A Minibinder Against the FKBP-Type Prolyl Isomerase of Vampirovibrio

The target is the FKBP-type peptidyl-prolyl cis-trans isomerase from Vampirovibrio.

Target sequence: MVADLVSPDKVIKMNYTLTDATGNVLDSSQEEPMEYLQGHQNIIPGLENALEGLKPGDKKQVTVQPEQGYGNHNPELIFGLPLEQFGGEAPQPGMVVQLQSEEGVMMATIVKQEGEQIILDANHPLAGQVLNFEVEILGIREASPEELTHGHPHGPHGHHH
Starting binder, a minibinder of 67 residues: LKIILFPPLKIPSPFFSIDKLDEYAKEYFKKEKEAFKELGLKFDFSFEEFKKYFKEMAKYYYKGFNQ

Co-folded model of the target and the binder:
């Protein structure tokens, strides 16, 4: 029998722990291993590339540079809004803002107040960060035709109508 | 321009399944209600309002997954 390998169009079941450069845990599968469809951008590219070729039972530590993760921090996504837009009182730094306009929805984080402006950062919160993954491959299976069409694994879910 | 404020949110996992957003909305509704309470903030969202905002947030951060 040919051994299953992490390869395109396979559904991969894994456990993971994600830490930042200082060792703080940012996310973890913990008690609920997760599935993803290899080759379909279900996970960040640095991790997907690093997991290619692994077998069930394999464990790997993967360091993902920002360019292969959520991108470099882009200072052009830092911007100000008038304090009046917040009712004249500065929101606490770290609060998350959803901005709804005719052009769509934007998410940003409150950075600070500068005079009569509130400074916001629209970068992904993990932009510019080096990401450390500890991964264990638990299982590999062929994707169904339906999963390949939808581009992601289908657990016990159905279609919405 | 409409502005909606939230306490610091846990960043959606890069392994977030888009077809499970309704299920995640239920879980996050409970978590955010507790987060608002812990910060002394008034949680004035119905579940349907929250689900709408949550789905927009999740799509925004899911797009952060790179090519």

Every structure and every binding outcome described here is a computer prediction; none has been measured.

The mutant L5Y/K10W/Y61L carries three replacements. It is expected to weaken binding, so the starting sequence remains the working design. In that design the binder's L5, on its first strand, rests against the target's F86, P91 and V97. K10, in a loop, only grazes the target's L26 and D27, while Y61, on the second helix, covers M107, H124 and P125. The model finds no reliable placement for the new side chains. Tyrosine's polar hydroxyl may suit the greasy surroundings of L5 poorly, but the three replacements cannot be judged separately.

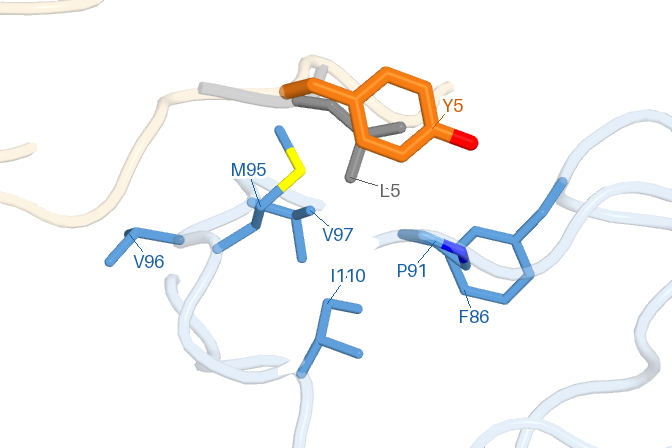
Close-up of L5Y near the target's F86, P91, M95, V96, V97 and I110, with the old side chain gray, the new one orange and target residues blue. Each close-up shows one of several predicted models, with close polar atoms joined by dashes; the text goes by what most predictions agree on, which may be fewer bonds.

Next comes F6Y/L41I/Y61F. Here is the call for this mutant: predicted binding is down, and the working design is kept. The binder's F6 lies in the loop after the first strand, where it pairs backbone to backbone with the target's V96 and also covers it with its ring. L41, in another loop, lightly brushes M95. Y61F removes only a hydroxyl above M107, H124 and P125. The new contacts cannot be read with confidence, so the contacts do not show which replacement does the harm.

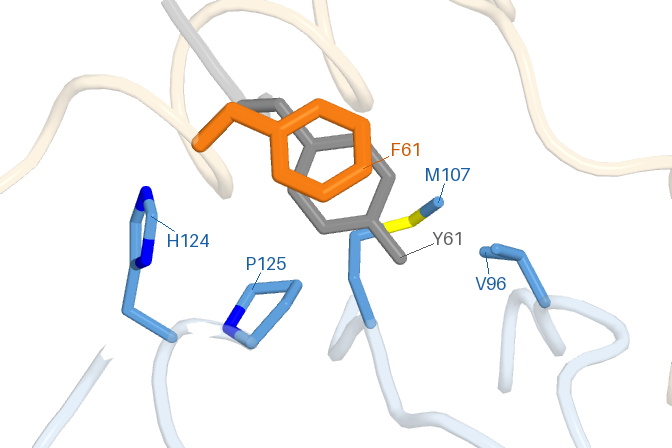
Close-up of Y61F near the target's V96, M107, H124 and P125.

M57D is a single replacement on the binder's second helix. Binding after M57D is predicted to be far weaker, and the working design stays. M57 lies against the target's M107, one greasy side chain on another. Aspartate is shorter and negatively charged, and the likely reason for the loss is that it offers M107 nothing to replace that contact. The mutant's own pose is too uncertain to show where D57 goes.

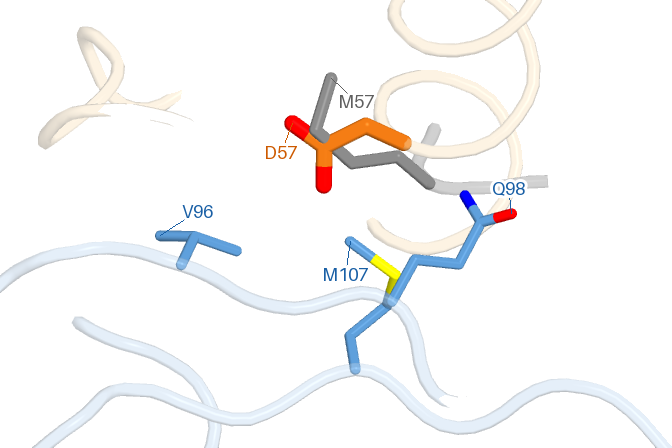
Close-up of M57D near the target's V96, Q98 and M107.

The mutant L9F/P14L/F15K changes three loop residues of the binder. In the prediction it outperforms the running best by a plain margin, and it becomes the working design. P14 had only skimmed the target, whereas L14 settles on Y16, M34, L47 and F133. F15 had covered M14, Y16, M34, I43 and L47; K15 gives up that greasy contact and forms a salt bridge with the target's E32. F9 touches V96 more lightly than L9 did. A plausible reading is that L14 takes over the greasy role while K15 answers a negative charge, though the three replacements arrive together.

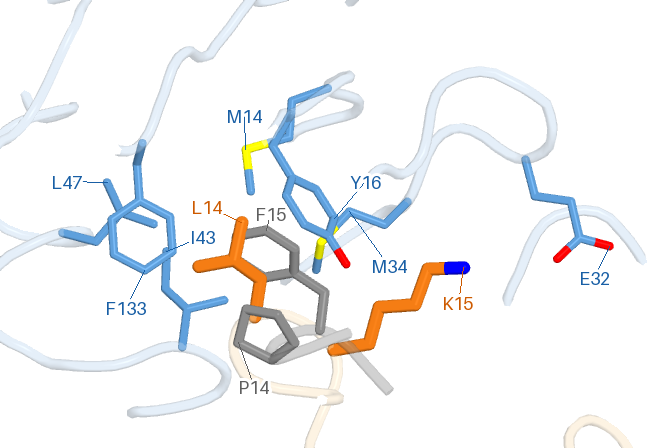
Close-up of P14L and F15K near the target's M14, Y16, E32, M34, I43, L47 and F133.

P8N/L41I/M57E is tried on that new design. The mutant is expected to weaken binding greatly, and nothing is carried forward. The binder's P8, in the loop after the first strand, had rested on the target's G94 and M95, L41 had brushed M95, and M57 had covered M107. None of the three new side chains has a trustworthy position. Glutamate, like aspartate before it, would set a charge against the greasy M107, which may account for part of the loss.

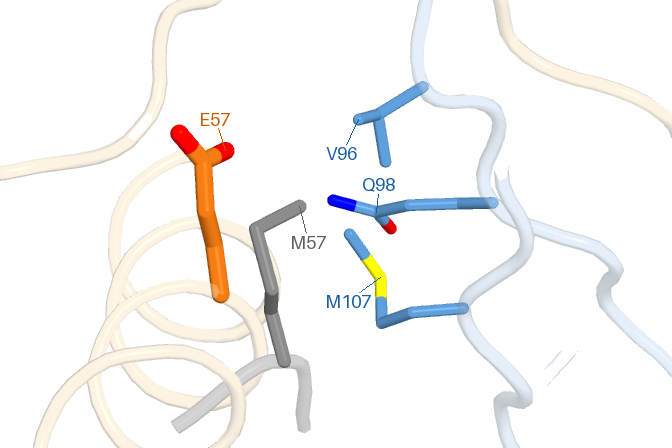
Close-up of M57E near the target's V96, Q98 and M107.

D22E/L39Y/Y53N places three replacements on the binder's helices. Here is the call: predicted binding is up, and the mutant becomes the working design. Y39, on the first helix, now lies on the target's Q92 and M95, where L39 merely grazed Q92. N53, on the second helix, keeps the backbone hydrogen bond to Q98 that Y53 made, and adds a hydrogen bond to Q100. Residue 22 has no steady contact in either form. Asparagine's polar amide probably suits the glutamine at Q100, but the gain belongs to the set.

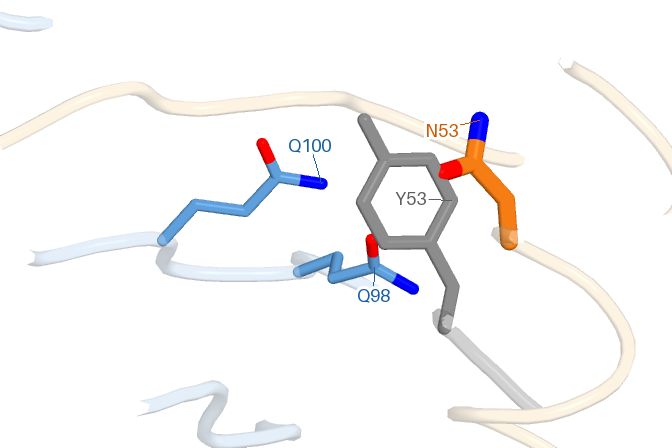
Close-up of Y53N near the target's Q98 and Q100.

P8H is a single replacement in the binder's loop after the first strand. Binding after P8H is predicted to be much stronger, and the histidine is carried forward. P8 had rested on the target's G94 and M95; H8 holds no steady contact at all. Nearby, the binder's I3 gains V97 and F6 gains V96 and Q98, while L5 gives up F86 and P91 and K2 loses its side-chain contact with Q100. With gains and losses this mixed, the contacts do not explain so large an improvement.

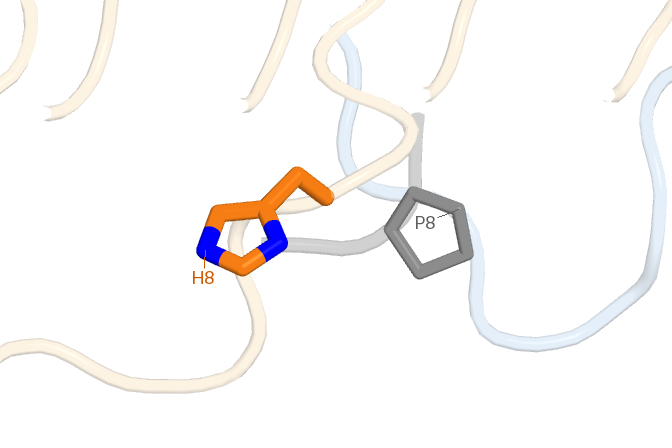
Close-up of P8H, with the old binder laid onto the new pose; no target residue is close enough to be drawn.

I18P/L21F/L41F follows. The binder bearing these replacements is predicted to perform like the running best, and the working design is unchanged. I18, in a loop, loses its contact with the target's H152 when it becomes proline. L21, on the first helix, touches nothing steadily as leucine or as phenylalanine. F41 picks up M95, which L41 did not reach, while F6 lets go of M107. A larger greasy side chain at 41 may offset what is lost elsewhere.

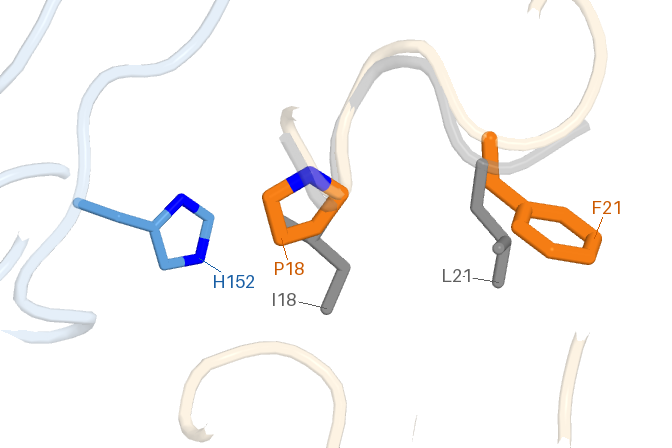
Close-up of I18P and L21F near the target's H152.

In P7I/K20E/N53Y, two loop residues and one helix residue of the binder change. The mutant is expected to weaken binding by a wide margin, and it is set aside. K20 had formed a salt bridge with the target's E32; E20 carries the same charge as E32 and only skims H157. I7 still covers M95, as P7 did. Y53 keeps its backbone hydrogen bond to Q98 but exchanges the hydrogen bond to Q100 for simple packing. The lost charge pair is a likely contributor, though not an isolated one.

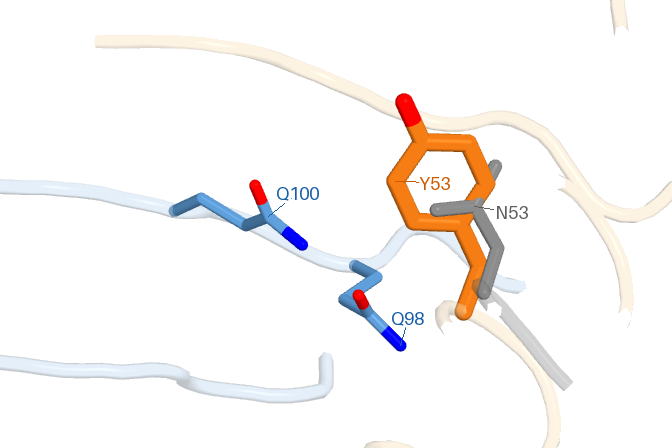
Close-up of N53Y near the target's Q98 and Q100.

K2N/S13A/K15I comes next. Here is the call: predicted binding is down, and the working design holds. N2 keeps the strand's backbone pairing with the target's Q100 and adds a hydrogen bond to it. A13 loses the hydrogen bonds that S13 made to Y16 and D27. I15 sits on N42, having given up the salt bridge to E32, a backbone hydrogen bond to Y16 and the contact with M34. Isoleucine has no charge with which to answer E32, a probable part of the loss.

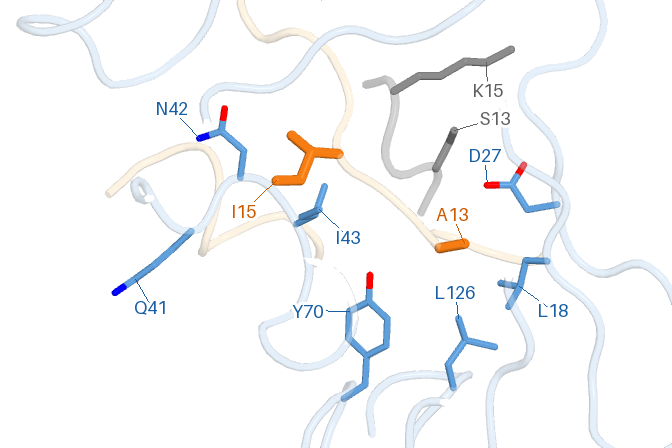
Close-up of K15I and S13A, with the old binder laid onto the new pose, near the target's L18, D27, Q41, N42, I43, Y70 and L126.

L1E/K2R/L14I changes both ends of the binder's first segment. Binding after these replacements is predicted to be far weaker, and the working design remains. L1 had rested on the target's L81 and L99, K2 had paired through its backbone with Q100, and L14 had covered Y16, M34 and F133 while its backbone bonded to Y16 and D27. The new contacts are too uncertain to interpret. A charged glutamate is a poor match for two leucines, which may be one cause among several.

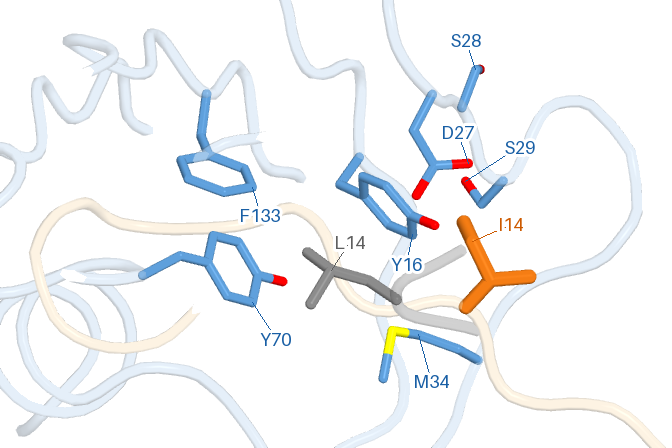
Close-up of L14I, with the variant laid onto the earlier design's pose, near the target's Y16, D27, S28, S29, M34, Y70 and F133.

The mutant I3N/N53L/Q67R is next. The binder bearing it is predicted to underperform the running best by a large margin, and it is dropped. I3, on the first strand, had covered the target's Q85, F86, V97 and L99; N3 hydrogen-bonds to Q85 but keeps only L99 among the greasy contacts. L53 lies on Q98 without the hydrogen bonds N53 made to Q98 and Q100. R67 loses even the faint touch of Q67. Polar asparagine probably suits F86 and V97 less well than isoleucine, but it does not act alone here.

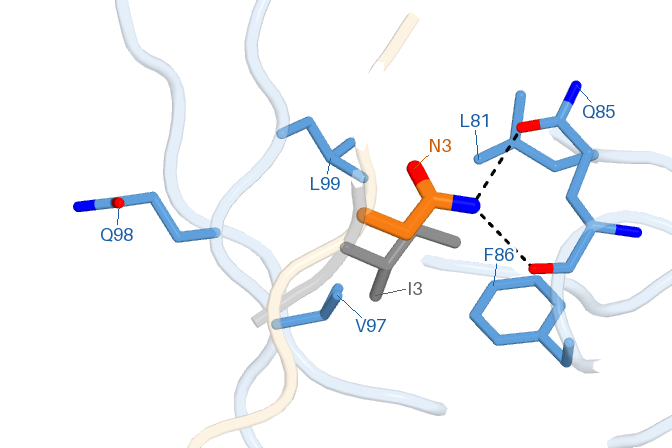
Close-up of I3N near the target's L81, Q85, F86, V97, Q98 and L99.

K2P/D19S/Y61G is tried on the same design. The mutant is expected to weaken binding severely, and the working design stands. K2 had paired backbone to backbone with the target's Q100. D19, in a loop, had rested on H154 and H160 and hydrogen-bonded to the backbone of G155. Y61 had covered M107, H124 and P125. The replacements have no dependable pose, but glycine has no side chain with which to cover that last patch, a likely share of the damage.

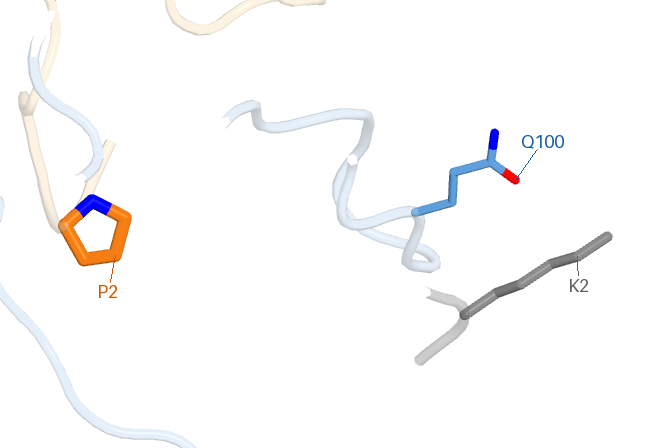
Close-up of K2P, with the variant laid onto the earlier design's pose, near the target's Q100.

I18P now appears by itself. Here is the call: predicted binding is flat, and the isoleucine is retained. P18 still rests on the target's H152, as I18 did, and the only other change is that F6 loses its touch on M107. Both side chains are nonpolar and of moderate size, which may be why the exchange costs so little.

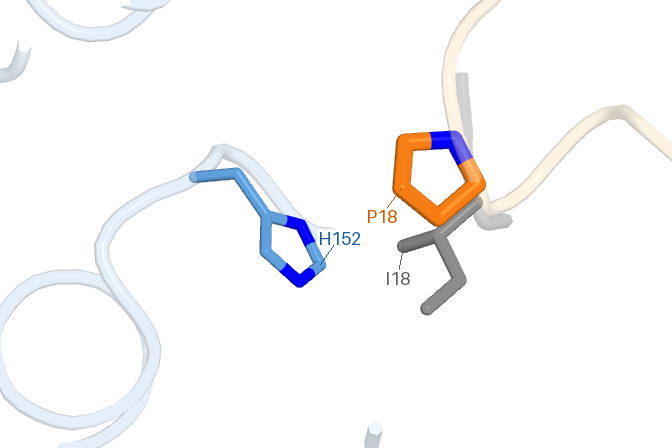
Close-up of I18P near the target's H152.

K2H, on the binder's first strand, is also tried singly. Binding after K2H is predicted to be about the same, and the lysine stays. H2 keeps the backbone pairing with the target's Q100 and adds side-chain contact with that residue. The backbone pairing perhaps matters more here than the lysine's charge.

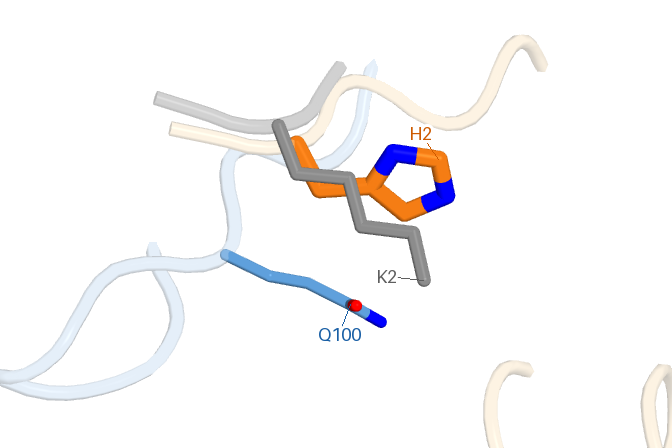
Close-up of K2H near the target's Q100.

L14P restores the starting residue at that loop position. The binder bearing it is predicted to underperform the running best, and L14 is kept. P14 still touches the target's Y16 and M34 but loses F133 and the backbone hydrogen bonds to Y16 and D27. Its neighbors suffer too: S13 drops its hydrogen bond to Y16, and K15 its salt bridge with E32. Proline's smaller side chain probably fills this greasy pocket less well.

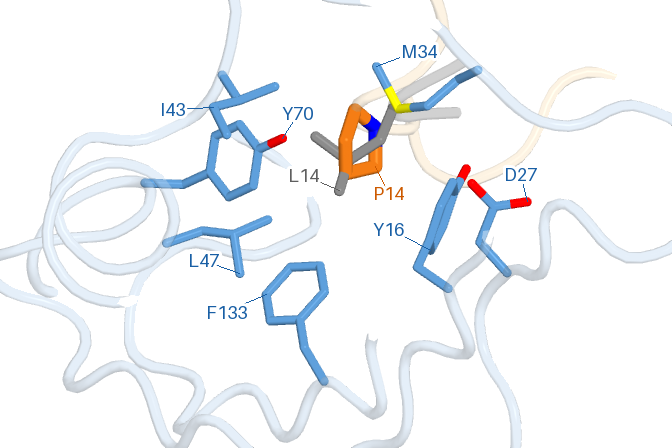
Close-up of L14P near the target's Y16, D27, M34, I43, L47, Y70 and F133.

P7V is a single replacement in the loop after the binder's first strand. The mutant is expected to weaken binding greatly, and P7 stays. V7 covers the target's M95 just as P7 does. Y61 gains a backbone hydrogen bond to H124 and K63 gains contact with I44, while P12 loses P125. These small shifts do not explain so large a drop.

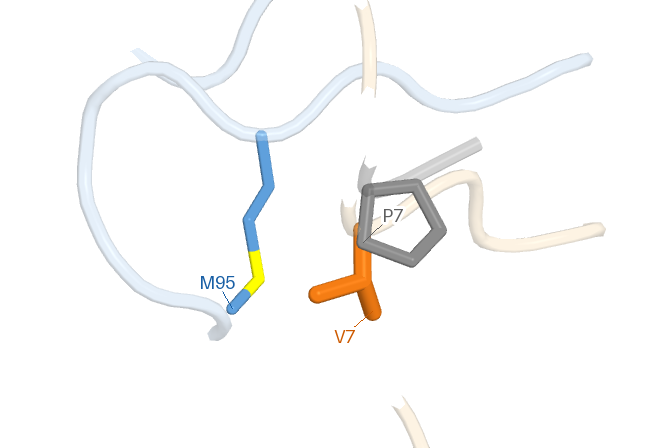
Close-up of P7V near the target's M95.

The best design overall is therefore the one reached with P8H, which also carries L9F, P14L, F15K, D22E, L39Y and Y53N. It is predicted to bind far better than the starting design.

Final binder: LKIILFPHFKIPSLKFSIDKLEEYAKEYFKKEKEAFKEYGLKFDFSFEEFKKNFKEMAKYYYKGFNQ

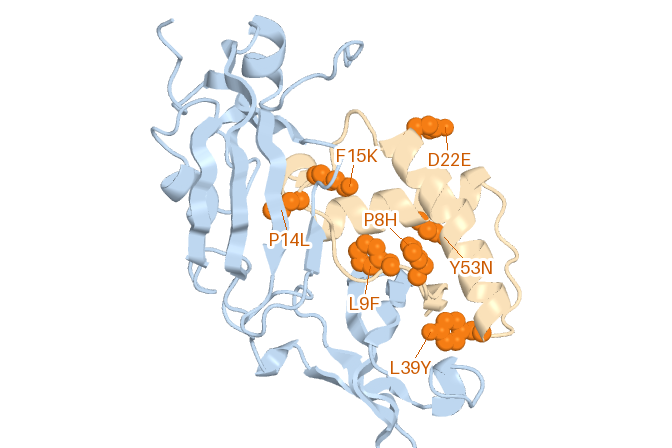
The whole final complex, with the target pale blue, the binder pale orange and the side chains that differ from the start shown as orange spheres.

What this target wants, as far as the predictions show, is a greasy first strand, a well-filled loop and a second helix that keeps charge away from M107. The clearest lessons come from single replacements. At position 57 the predictions favor methionine against the target's M107: aspartate alone is very costly, and glutamate fares badly in company. At 14 they favor leucine, which reaches Y16, M34 and F133, over proline. At 7 they favor proline over valine, and at 8 histidine over proline, although the contacts explain neither preference. Positions 2 and 18 are more forgiving, since histidine and proline respectively change little there.

Other lessons rest on replacements made together and deserve more caution. Positions 1, 3 and 5 appear to need greasy side chains facing L81, F86, M95, V97 and L99, and each polar or charged substitute there belongs to a losing set. Lysines at 15 and 20 suit the negative charge of E32. Asparagine at 53 can hydrogen-bond to Q100, and both tyrosine and leucine in its place accompany large losses. Tyrosine at 61 covers M107, H124 and P125, and no set that replaces it does well.

The predictions thus favor avoiding acids opposite M107 or near E32, polar side chains along the greasy first strand, and changes to the proline at 7.